Our target was a nuclear transport factor 2 family protein from Actinomycetes, with this sequence: MIRKSLAIAALAGLAVVPGTAHADISPAESAARAYIAALLSHNAANVPFAPDAHRVENGVPTGFSAADLRFQLEFGPQYRIITAIHDLTVTANGTHVDAHYWLDTGLFGVKLKTAEVTESFEVPGGLIKEIDATFV

We started from this 73-residue minibinder: SKLELIPRLYRDFFARANVEMNSLSRRYNAARAAVAADPGDEAARREVRATKRLGVSLIKRIEDHQEELAKLA

The binder laid a pair of helices across the site. At one end the target offered V60, P61, T62 and F64, with the acidic D68 nearby. In the middle came a helical stretch carrying P77, Q78, R80 and I81, and at the other end a hydrophobic patch of L107, F108, V110 and L112, bordered by K113. All structures and binding effects here were computed, not measured. Each round was compared with the best design up to that point, which I'll call the reference.

In the first round, the N18G substitution boosted predicted affinity for the target. The asparagine, on the binder's first helix, had hydrogen-bonded to target R80, whereas glycine only grazed P77 and R80. Elsewhere, binder Q66 and A73 picked up contacts with target F135 and V60, respectively, so removing the side chain may have let the helices settle more comfortably. This variant became the reference.

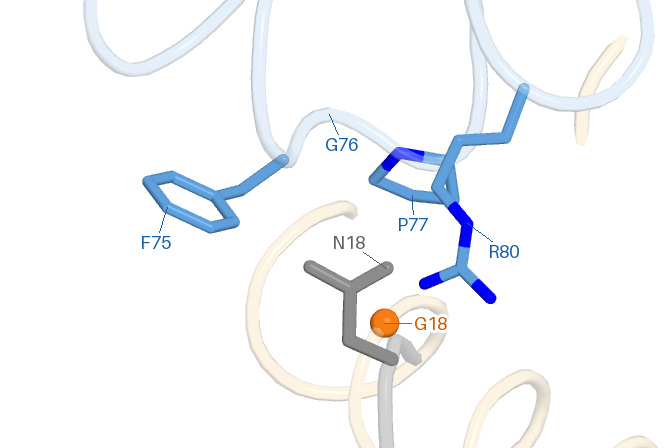
N18G is shown with the old side chain in gray, the new residue in orange, and target F75, G76, P77 and R80 in blue. Each close-up shows one of several predicted models, with close polar atoms joined by dashes; the description keeps to bonds found in a majority of the models.

Next, L69G, near the end of the binder's second helix, strongly disfavored modelled binding. The leucine had rested against target V60, and with glycine there was no reliable bound structure. The likely costs were the missing hydrophobic contact and a floppier helix, and L69 stayed.

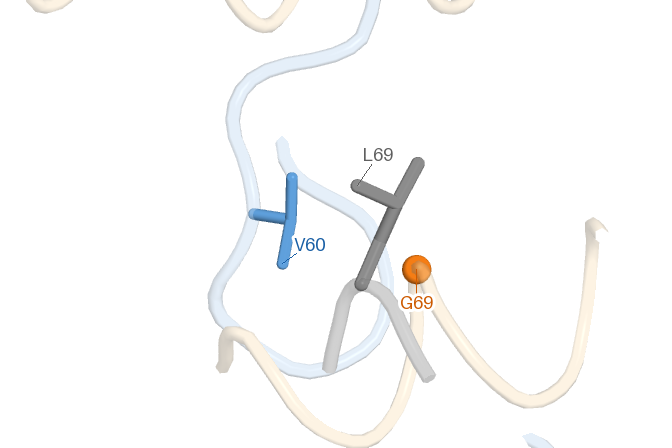
L69G is shown beside target V60.

M21A, when placed in the reference, shifted predicted binding sharply for the worse. From the first helix, methionine had reached target P77, R80 and L107, linking the middle of the site to the hydrophobic patch. The alanine variant could not be placed on the target with confidence, presumably because a methyl group was too short to fill that space. M21 was retained.

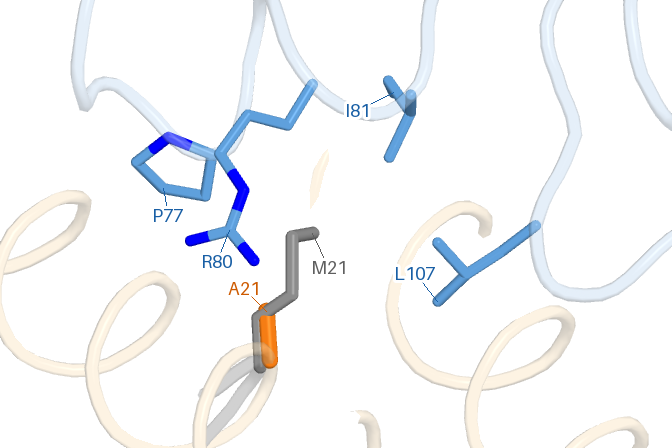
M21A is laid onto the earlier pose, among target P77, R80, I81 and L107.

After Y10K, the binder was expected to hold the target more loosely than the reference did. This first-helix tyrosine had lain against target T62 and hydrogen-bonded to Q72 and Q78. Lysine bonded to Q72 and the T62 backbone, but brought its positive charge close to target R55. The pose shifted, and binder I59 and E63 lost contacts, although A70 gained one. Charge repulsion and the loss of the ring probably both mattered, and the tyrosine stayed.

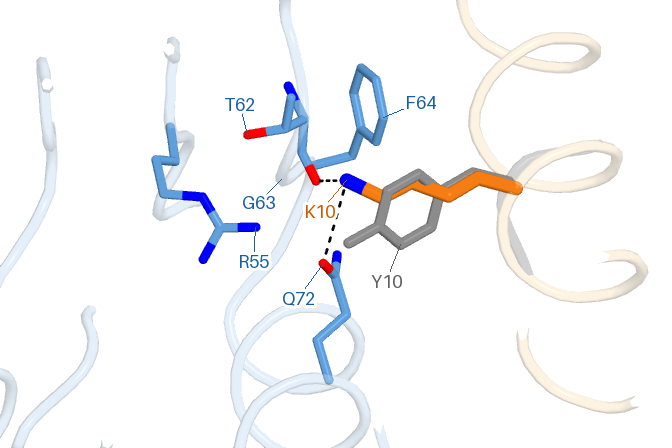
Y10K is shown with the old binder laid onto the new pose, near target R55, T62, F64 and Q72.

In round five, the I59K substitution severely compromised predicted affinity. Isoleucine, on the second helix, had nestled among target I81, G106, L107 and L112. The lysine variant gave no trustworthy pose, plausibly because these nonpolar surroundings offered a charged group nothing in return for shedding its water. The reference was unchanged.

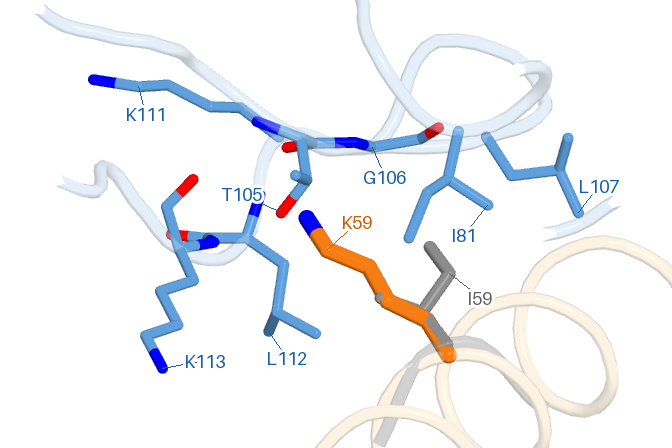
I59K is laid onto the earlier pose, with target residues including I81, G106, L107 and L112.

G18Y, back on the first helix, heavily disfavored computed binding. Glycine had only brushed target P77 and R80, and tyrosine left no dependable complex to inspect. With glycine ahead of asparagine and tyrosine far behind glycine, the simplest reading was that this spot had very little room. G18 was kept.

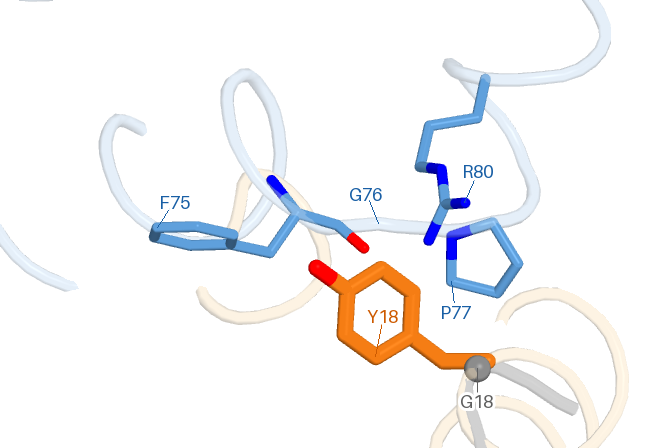
G18Y is laid onto the earlier pose, facing target F75, G76, P77 and R80.

Y28F, introduced into the reference, moved predicted binding a long way in the wrong direction. Both rings sat against target F108, though binder S25, a turn away on the first helix, lost its own contact with F108. The tyrosine hydrogen-bonded to the F108 backbone in the starting design, which hinted at a role for the hydroxyl. That bond was not seen in this reference, however, so the contacts did not fully explain so large a loss. Y28 remained.

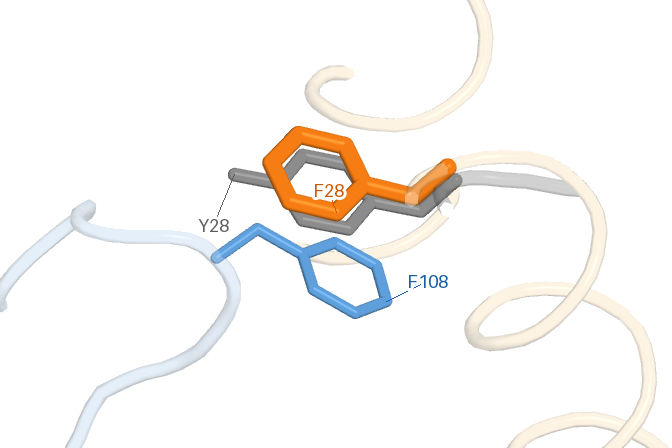
Y28F is shown against target F108.

After R11F, the modelled binder held on about as tightly as the reference did. This first-helix arginine had formed a salt bridge with target D68 at the start, but by now it merely skimmed F64. Phenylalanine lay against target F64, D68 and Q72, while binder E63 lost a hydrogen bond to target T105 and binder Q66 left target F135. Gains and losses may have cancelled, and the substitution was set aside.

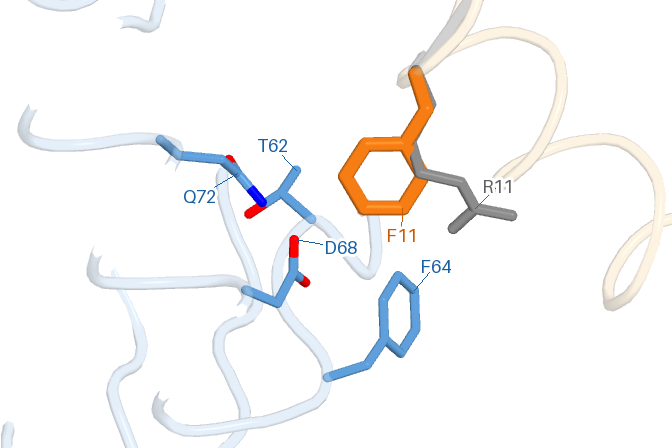
R11F is shown with target T62, F64, D68 and Q72.

In round nine, the K52Q substitution raised predicted affinity. Lysine, on the second helix, had leaned on target V110. Glutamine kept that contact and added a hydrogen bond to the backbone of target F108, and a neutral amide plausibly suited the edge of a hydrophobic patch better than a charge did. Binder E63 also gained a salt bridge with target K113, while binder A17, I59 and I62 gave up some packing. Q52 joined G18 in the reference.

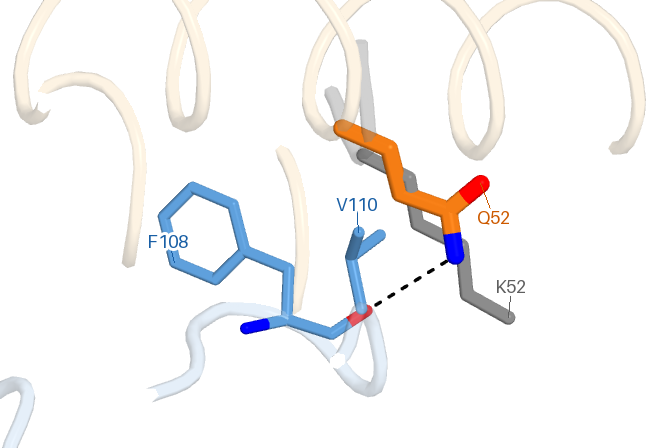
K52Q is shown next to target F108 and V110.

R11H, on the first helix, had a neutral influence on computed binding. Arginine had no lasting target contact in this reference, whereas histidine touched target F64 and D68 and hydrogen-bonded to the latter. As with phenylalanine, extra contact here brought no clear advantage, and the reference stood.

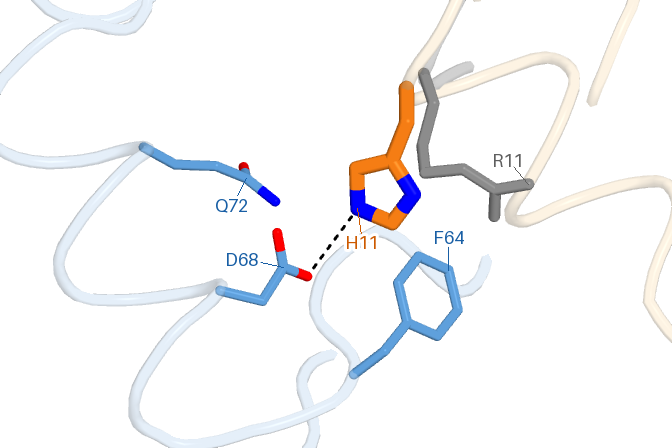
R11H is shown with target F64, D68 and Q72.

P7K, when placed in the reference, shifted predicted binding favorably. Proline and lysine both rested on target F64, and binder L3 gained a contact with target P61. Proline lacks the backbone hydrogen that a helix normally uses, so replacing it may have relaxed the beginning of the first helix, with lysine's long stem still covering the ring. K7 was carried forward.

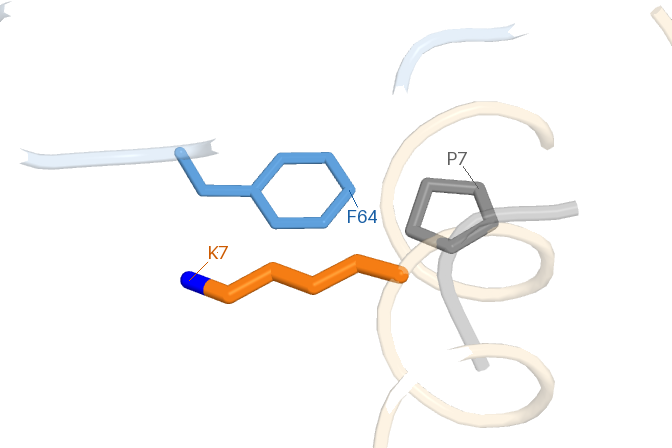
P7K is shown beside target F64.

After R11H, I62M and Q66M together, the binder was predicted to grip the target more tightly than the reference did. Arginine had by then been touching target F64; histidine did so too and added a hydrogen bond to D68. On the second helix, M62 kept isoleucine's contact with target P77 and extended to Q78, while M66 reached target V60, where glutamine had had no steady partner. Binder F14 lost touch with target P77. Flexible, nonpolar methionines may have filled the interface better, since R11H alone had been neutral in an earlier reference, but no single substitution could take the credit. All three entered the reference.

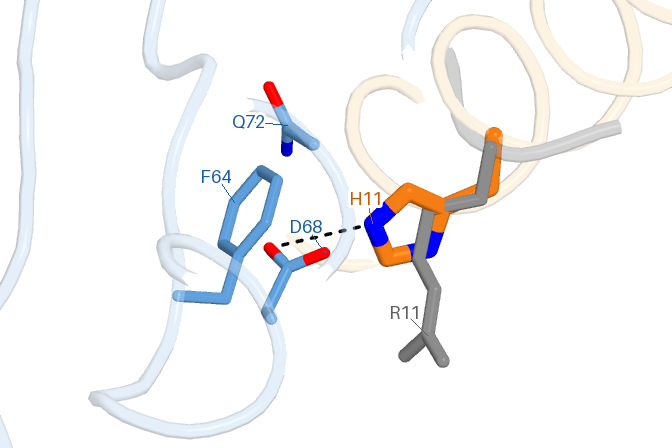
R11H, one of this round's substitutions, is shown with target F64, D68 and Q72.

In round thirteen, the F14M substitution spared predicted affinity. The first-helix phenylalanine had pressed against target Q78, and methionine made only glancing contact with P77 and Q78. Meanwhile binder S25 gained a hydrogen bond to target R80 and binder M66 reached target T62, perhaps making up the difference. F14 stayed.

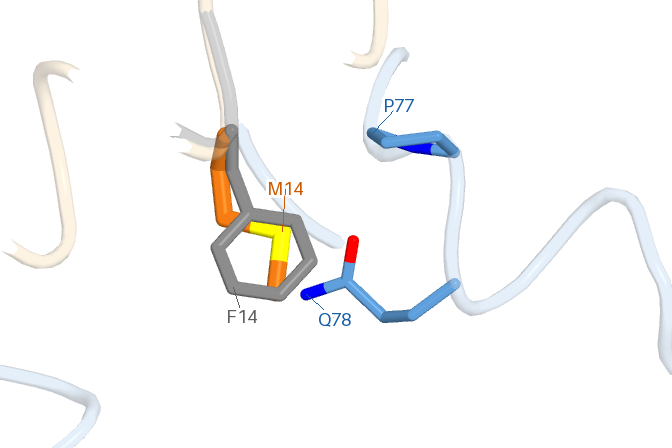
F14M is shown near target P77 and Q78.

K7R, early in the first helix, neither helped nor hurt modelled binding. Arginine lay on target F64 just as lysine had, consistent with either long, helix-friendly side chain doing the same job. The reference kept K7.

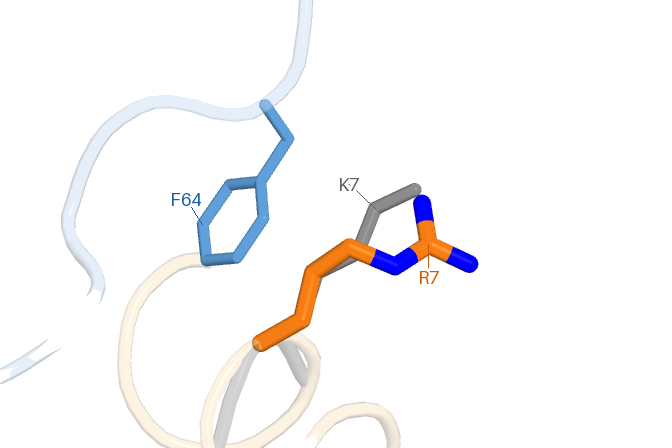
K7R is shown against target F64.

S25A, made in the reference, left predicted binding about where it was. Serine and alanine both touched target F108 from the first helix, suggesting that a small side chain sufficed and the hydroxyl was dispensable. The substitution was not taken up.

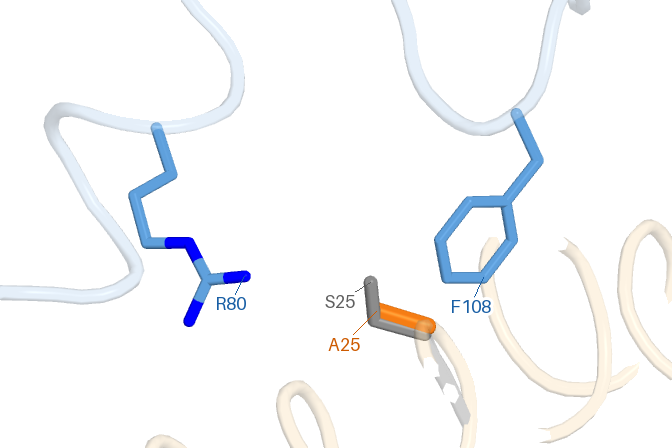
S25A is shown with target R80 and F108.

After D12G, S25A and D41N together, the binder was expected to hold on about as firmly as the reference did. Alanine again preserved the contact with target F108. Binder position 12, in the first helix, and position 41, in the connecting loop, had no stable target contact before or after, which fitted the lack of change. None of these was adopted.

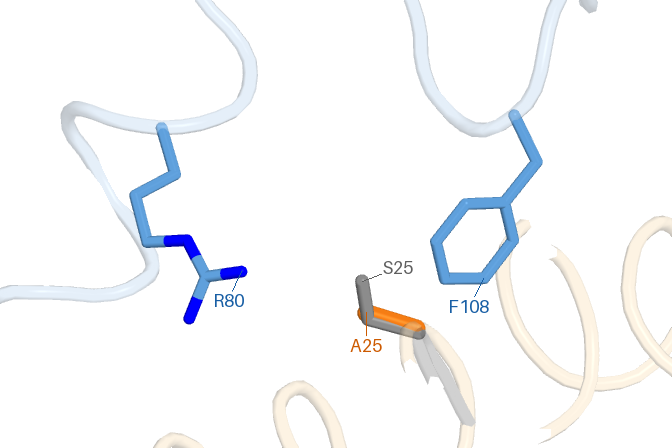
S25A, one of this round's substitutions, is shown near target R80 and F108.

The best design overall was therefore the one from round twelve, carrying P7K, R11H, N18G, K52Q, I62M and Q66M. It was predicted to bind far better than the start, with a confidently modelled interface, and this was its sequence: SKLELIKRLYHDFFARAGVEMNSLSRRYNAARAAVAADPGDEAARREVRATQRLGVSLIKRMEDHMEELAKLA

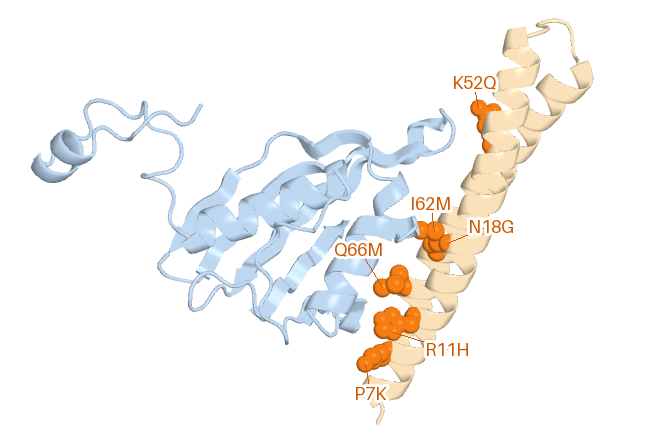
The whole final complex is shown with the target in pale blue, the binder in pale orange, and the side chains that differ from the start as orange spheres.

So what did this target want from a binder? The predictions favored substantial nonpolar side chains along the site: M21 against target P77, R80 and L107, I59 among target I81, L107 and L112, and L69 on target V60. They favored tyrosine at binder position 10, bonding to target Q72 and Q78, and at 28, beside target F108. They also preferred glycine at 18, glutamine at 52 for the F108 backbone, and lysine or arginine over proline at 7. Histidine at 11 and methionines at 62 and 66 helped as a set, while positions 11, 14 and 25 tolerated the single substitutions tried.

What the predictions advised against was bulk at binder position 18, lysine in the hydrophobic patch or next to target R55, trimming back M21 or L69, and removing the hydroxyl from Y28.